The target was a siderophore-interacting protein from Asaia.

Target sequence: MGGPKASNIPHERLTSHLLIADDTGLPAIARTLEELSPEHSAVVVLDTQESDKTYPLTSRAWVDLFRCDRAAGQSLADLLRLVVLPATETLNVWIAAEIDTVRALRDHLVNEEAIPRNRIRAAGYWRRNTEAAGARVDD

Starting nanobody, numbered sequentially rather than by an antibody scheme: DVQLVESGGGLVQPGGSLRLSCAASESDFSRYKMAWYRQGPGEQRELVAVITPVGLTYYADSVKGRFTISRDNAKNMVYLLMSNLRPEDTAVYYCNRRPNRPWGQGTQVTVSS

Structure prediction before any mutation:
């Protein structure tokens, strides 16, 4: 179990979700959204390419979606400063992104947004080899 | 106990413009991000735009280039200038600073020929 131990807080009290993804983590966040209860709410923050705007993001929960403006050079950290965050006492955070991005976002959320580390789950992916190799992954 | 009063809605033809206003009663209004949301008939509420205390903005893809959010911190006001309106913009529009806070009455915008 990597990352913070959200299990210290009963899951039924974590009714608000902040879900953050880049291209590498988009499918994981989409799956998480599909599993949320109708009584829950989610703020989804994405840094994905334009072609991914049609990627299905369905949920029974109330969802507010924010997308980075890549043409303007907006990073996930920049966008997070614009996002209206839920109250921390019911907040669950999930980050699914390239590993260096995960590290930077976790530090940002803890240091700038004062979110406890035990509220943040993260899945990190390696992109450099796959992107640079091309033939190994992106044929 | 917090009041958000939306106004400026109405009936307009496609391609028209409207300016919505949001009056907030909180004395510390200038410290909060403010957002506009909308809810069409039979639909869930969706985010339209956000503005930070220092004036940085975010827009949903469906309204980028057509809507402009602004604020006047001295007057505790947030505005939404809507241009090139389309029938799908028909909705009740709400302002709020957080999704879990009480909603105001909203203001109806109807785009119809």
């Amino acid at each position: 179990m990597g990352g913070p131990k959200a299990s210290n807080i009963p899951h039924e009290r974590l009714t608000s979700h902040l879900l953050i993804a880049d291209d590498t983590g988009l499918p994981a966040i989409a799956r998480t959204l599909e599993e949320l209860s109708p009584e829950h709410s989610a703020v989804v923050v994405l840094d994905t390419q334009e072609s991914d705007k049609t990627y299905p993001l369905t949920s029974r929960a109330w969802v507010d979606l924010f997308r980075c403006d890549r043409a303007a050079g907006q990073s996930l950290a920049d966008l997070l400063r614009l996002v209206v965050l839920p109250a921390t006492e019911t907040l669950n955070v999930w980050i699914a992104a390239e590993i260096d991005t995960v590290r930077a976002l976790r530090d940002h959320l803890v240091n700038e947004e004062a979110i406890p580390r035990n509220r943040i789950r993260a899945a990190g992916y390696w992109r450099r080899n796959t992107e640079a190799a091309g033939a190994r992954v992106d044929d | 106990d917090v009041q958000l009063v939306e106004s400026g809605g109405g009936l307009v033809q496609p391609g028209g413009s409207l300016r919505l206003s949001c009056a907030a009663s909180e004395s510390d209004f200038s410290r909060y991000k403010m957002a506009w949301y909308r809810q069409g008939p039979g639909e869930q509420r969706e985010l339209v735009a956000v503005i930070t205390p220092v004036g940085l903005t975010y827009y949903a893809d469906s309204v980028k280039g057509r809507f402009t959010i602004s604020r006047d911190n001295a007057k505790n006001m947030v505005y939404l200038l809507m241009s090139n309106l389309r029938p799908e913009d028909t909705a009740v529009y709400y302002c709020n600073r957080r999704p879990n806070r009480p909603w105001g009455q909203g203001t109806q915008v109807t785009v119809s020929s």

Every structure and outcome described here was predicted computationally, and none was measured.

The first design, K33D/Y58H, ranked lower than the starting nanobody and had no reliable binding pose. The binder's K33, in CDR1, had hydrogen-bonded to the backbone of target R81 and V83 and lain against L82, V83 and V84. Its Y58, in CDR2, had rested on target F66, L79 and L82 and hydrogen-bonded to the R67 backbone. Aspartate cannot donate hydrogen bonds as lysine does, and histidine offers less hydrophobic surface than tyrosine, so either mutation could have been responsible.

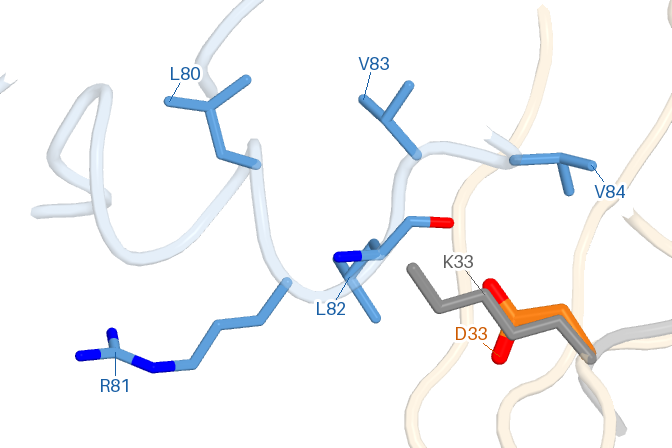
K33D laid onto the earlier pose beside target R81–V84, with the old side chain gray, the new one orange and target residues blue. Each close-up shows one of several predicted models, with close polar atoms joined by dashes; the text follows the consensus of the predictions, so the two can differ.

K33M/Y58A was also predicted to be damaging, and the complex could not be placed with confidence. Methionine approximates the length of lysine without its amino group, while alanine removes the ring that had covered target F66, L79 and L82.

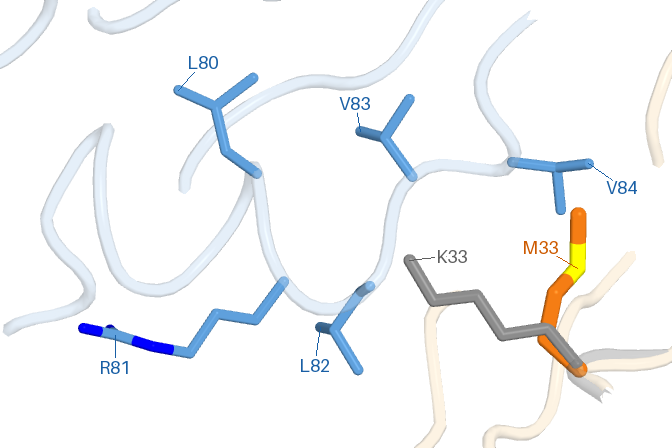
K33M laid onto the earlier pose, with target L80–V84.

R98L/N100W, in CDR3, ranked below the starting nanobody. The binder's R98 had leaned on target V84, whereas its N100 had only grazed S16, S41 and P86. These polar positions both became hydrophobic, but no dependable pose emerged to show which mutation mattered.

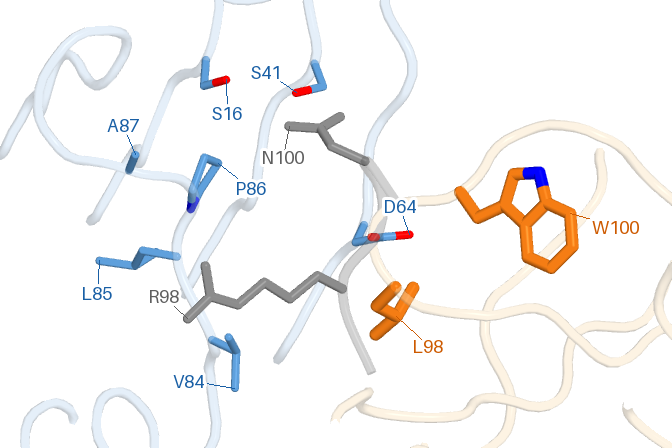
R98L/N100W with target S16, S41 and V84–A87.

With K33R/R98V the nanobody ranked lower, and its placement was again uncertain. Arginine kept the charge at binder position 33, although its broad tip might have fitted the target backbone at R81 and V83 less well. Valine may equally have been too short to replace R98 against target V84.

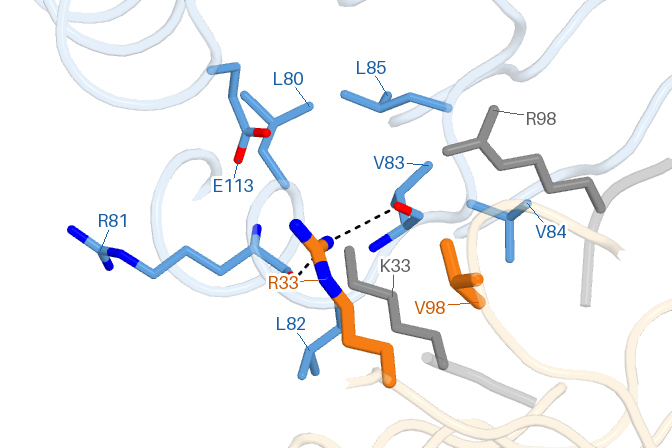
K33R/R98V with target L80–L85 and E113.

The single mutation P99R was predicted to be advantageous and became the running best. This CDR3 proline had only brushed target D64 and V84. Arginine lay against target V43, W62 and D64, hydrogen-bonded to the W62 backbone and formed a salt bridge with D64. A long, positive side chain thus appeared well suited to strands presenting an acid beside an aromatic ring.

The rest of the interface adjusted. Binder N100 gained contact with target A87, and binder R98 left V84 for A87 and the L85 backbone. Binder V50 lost contact with target F66, and Y58 gave up its hydrogen bond to target R67.

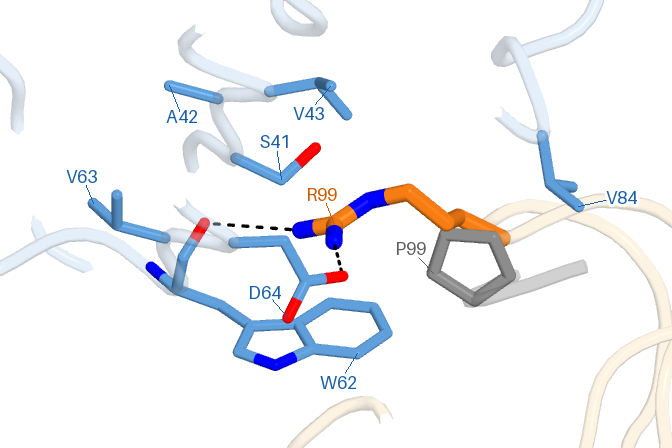
P99R with target V43, W62 and D64.

R98Y/R99T ranked lower than the new running best. Binder Y98 only skimmed target V84, without the arginine's hydrogen bond to L85, and T99 had little contact with V43, D64 or V84. Short and neutral, threonine could not reproduce the salt bridge. The pose also shifted, costing the binder's framework residues Q44 and R45 their interactions with target W62, and V50 its contact with target V84.

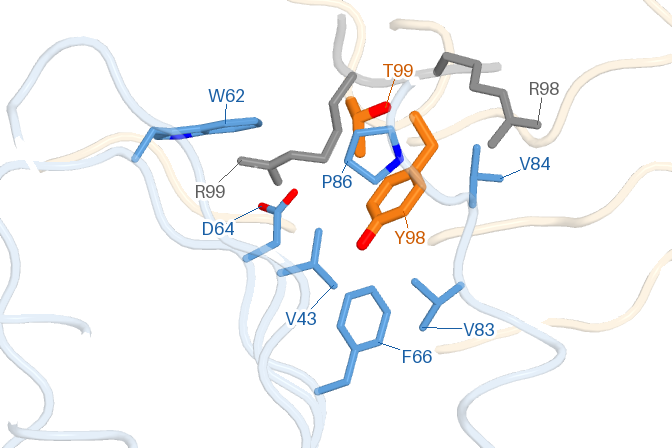
R98Y/R99T with target V43, W62, D64 and V84.

Y58W/N100A was predicted to be damaging. Tryptophan still covered target F66 and L82 but missed L79, so a larger ring did not extend the hydrophobic contact. Binder N100 had lain against target P86 and A87 and hydrogen-bonded to the A87 backbone, whereas alanine made no lasting contact. Either loss could have contributed.

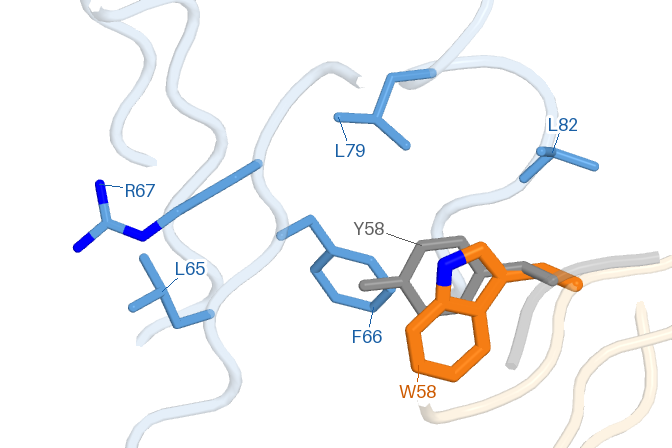
Y58W with target F66, R67, L79 and L82.

V54S/R99G ranked far lower and yielded no trustworthy pose. Binder V54, in CDR2, had made no stable contact with the target, which made R99G the likelier cause. Glycine removed the side chain that engaged target W62 and D64 and may also have loosened CDR3.

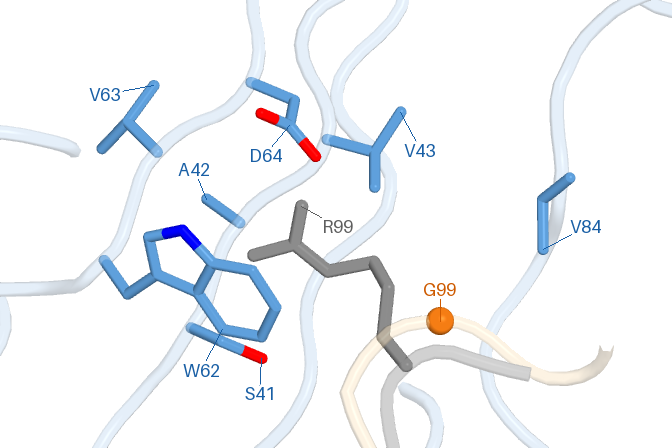
R99G laid onto the earlier pose, with target V43, W62 and D64.

Y58M/R98A was predicted to be severely damaging, leaving the binding mode unresolved. Methionine is hydrophobic but lacks the flat ring that had met target F66, L79 and L82. Alanine removed the arginine side chain from beside target L85 and A87, so separate parts of the interface were probably weakened together.

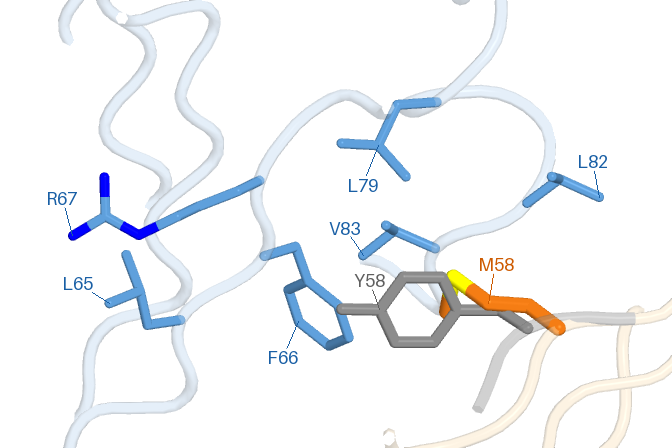
Y58M with target F66, L79 and L82.

Y58A/R99Y also fell far down the ranking, without a credible pose. Tyrosine at binder position 99 could in principle stack on target W62, but it offered no positive charge to D64. Meanwhile, alanine stripped the ring from binder position 58.

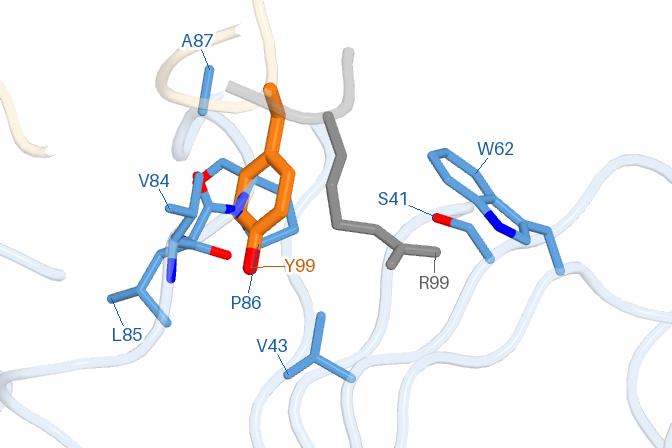
R99Y laid onto the earlier pose, with target V43, W62 and V84.

For V50F/R99K the prediction was severe damage, with no convincing arrangement of the complex. Binder V50, in CDR2, had touched target V84, where phenylalanine may have been too bulky. Lysine preserved the charge facing target D64 but has less reach and fewer hydrogen-bond donors than arginine. The pairing left open whether lysine alone would have been tolerated.

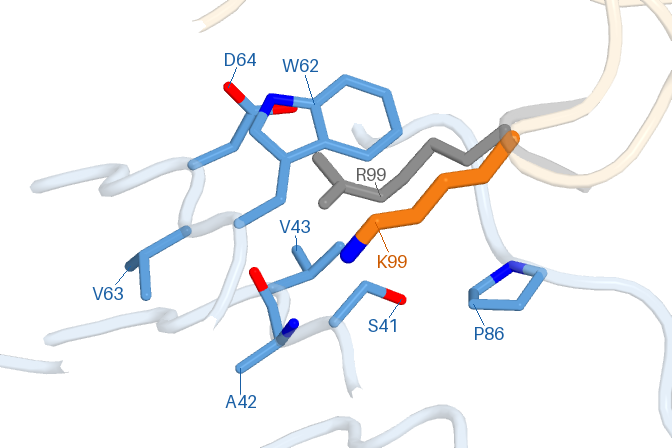
R99K laid onto the earlier pose, with target V43, W62 and D64.

L56Y/N100M ranked far below the running best and could not be reliably positioned. Binder L56, in CDR2, had made only glancing contact with target L82, and tyrosine added bulk there. Methionine removed the polar amide from binder position 100, plausibly sacrificing the hydrogen bond to target A87.

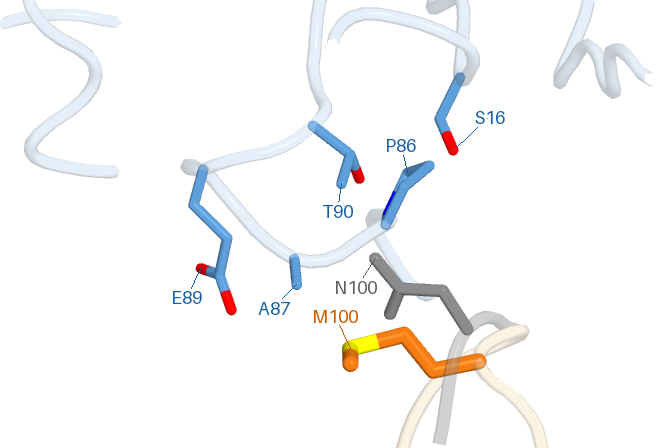
N100M with target S16, P86 and A87.

T57I/R98M was predicted to be damaging. Binder T57, in CDR2, had scarcely touched target L82, and isoleucine made no persistent contact. Methionine only grazed target V84, losing the arginine's interactions with L85 and A87, which suggested that length without a polar tip was insufficient. Binder Q44 and R45 also lost their hold on target W62.

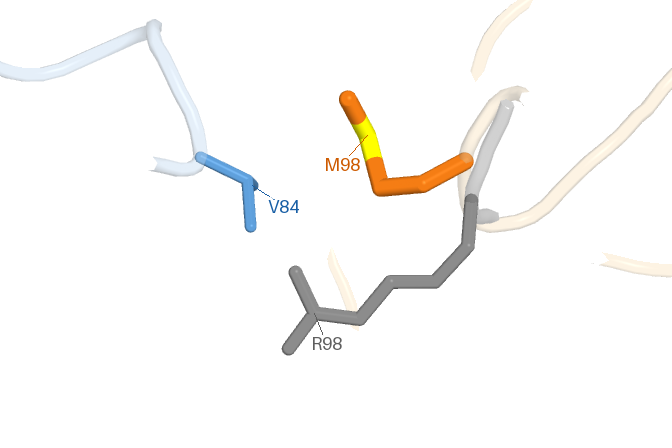
R98M beside target V84, with the old binder laid onto the new pose.

L56G/N100E ranked far higher and became the running best. The direct contacts did little to explain this: binder G56 brushed target L82 as leucine had, and E100 kept the contacts with target P86 and A87, including the backbone hydrogen bond. Elsewhere, binder V50 regained target F66 and Y58 recovered its hydrogen bond to the R67 backbone, while binder Y37 left target W62 and R99 left V43. Glycine may have let CDR2 settle more closely, but neither mutation was tested alone.

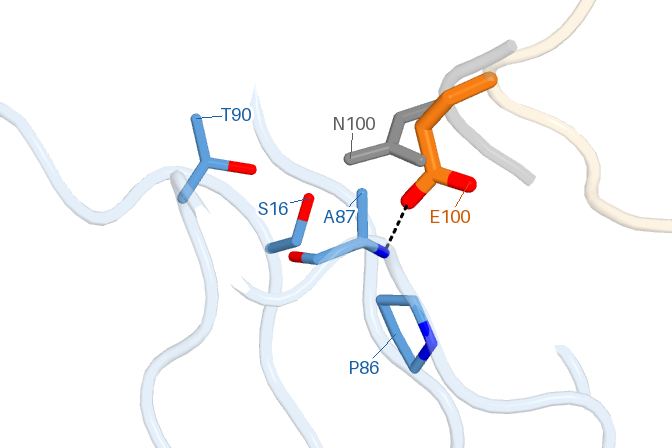
N100E with target S16, P86, A87 and T90.

T57E/Y58I ranked far lower than that design. Glutamate, like threonine, hardly touched target L82. Isoleucine retained target F66 and L82 but lost L79 and the hydrogen bond to R67, while binder V50 slipped off F66 and Y37 returned to target W62. These losses suggested that tyrosine supplied a reach and a hydroxyl group that hydrophobicity alone could not replace, although the added negative charge may also have mattered.

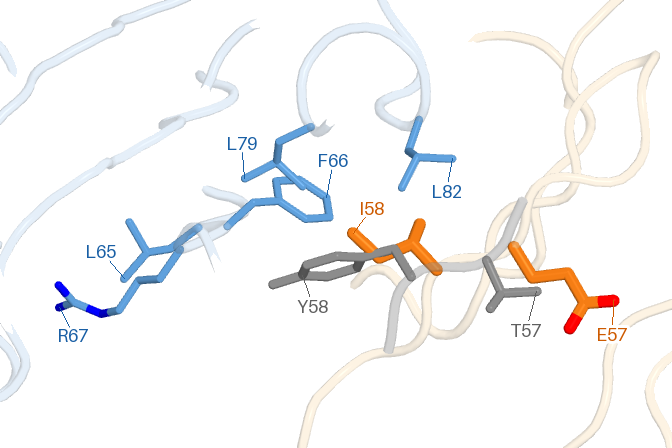
T57E/Y58I with target F66, R67, L79 and L82.

T52V/V54G was predicted to be advantageous and was carried forward. In CDR2, V52 rested on target L82 as threonine had, and exchanging a hydroxyl for a methyl group plausibly suited that nonpolar neighbour. Binder G54, like the valine before it, made no sustained contact. Binder L47 gained contact with target D64, and E100 lost contact with target P86. These small changes did not establish which mutation helped.

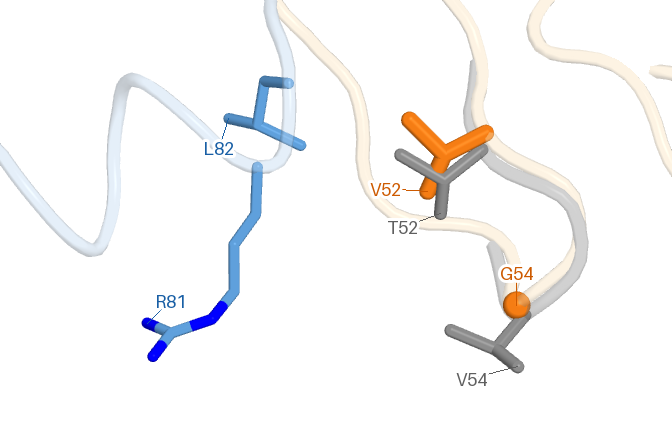
T52V/V54G with target R81 and L82.

This design, carrying T52V/V54G/L56G/P99R/N100E, was the best overall. It ranked far higher than the starting nanobody, and its interface was predicted with confidence.

Final sequence: DVQLVESGGGLVQPGGSLRLSCAASESDFSRYKMAWYRQGPGEQRELVAVIVPGGGTYYADSVKGRFTISRDNAKNMVYLLMSNLRPEDTAVYYCNRRRERPWGQGTQVTVSS

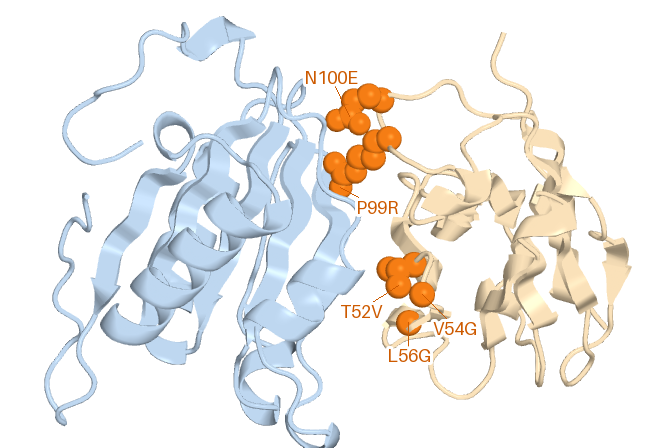
The final complex, with the target pale blue, the binder pale orange and side chains that differ from the start as orange spheres.

The predictions favored a binder that covered the target's hydrophobic patch at F66, L79, L82 and V84 while hydrogen-bonding to the backbone around it. Tyrosine at binder position 58 did both, supported by compact nonpolar side chains at 47, 50 and 52. The clearest individual gain came from arginine at binder position 99, which in the final model paired with target D64, lay against W62 and hydrogen-bonded to S41 and the backbone of A42 and W62. The binder's framework added R45 and W103 against target W62, and a salt bridge from D61 to target K53.

Along the target's R81–A87 stretch, the predictions favored polar binder residues able to meet the backbone: lysine at 33, arginine at 98 and glutamate at 100. Glycines at binder positions 54 and 56 accompanied higher rankings without making substantial contacts. They disfavored designs that replaced K33, Y58, R98 or R99, added bulk at 50 or 56, or made position 100 nonpolar, although each of these changes was tested only alongside another mutation.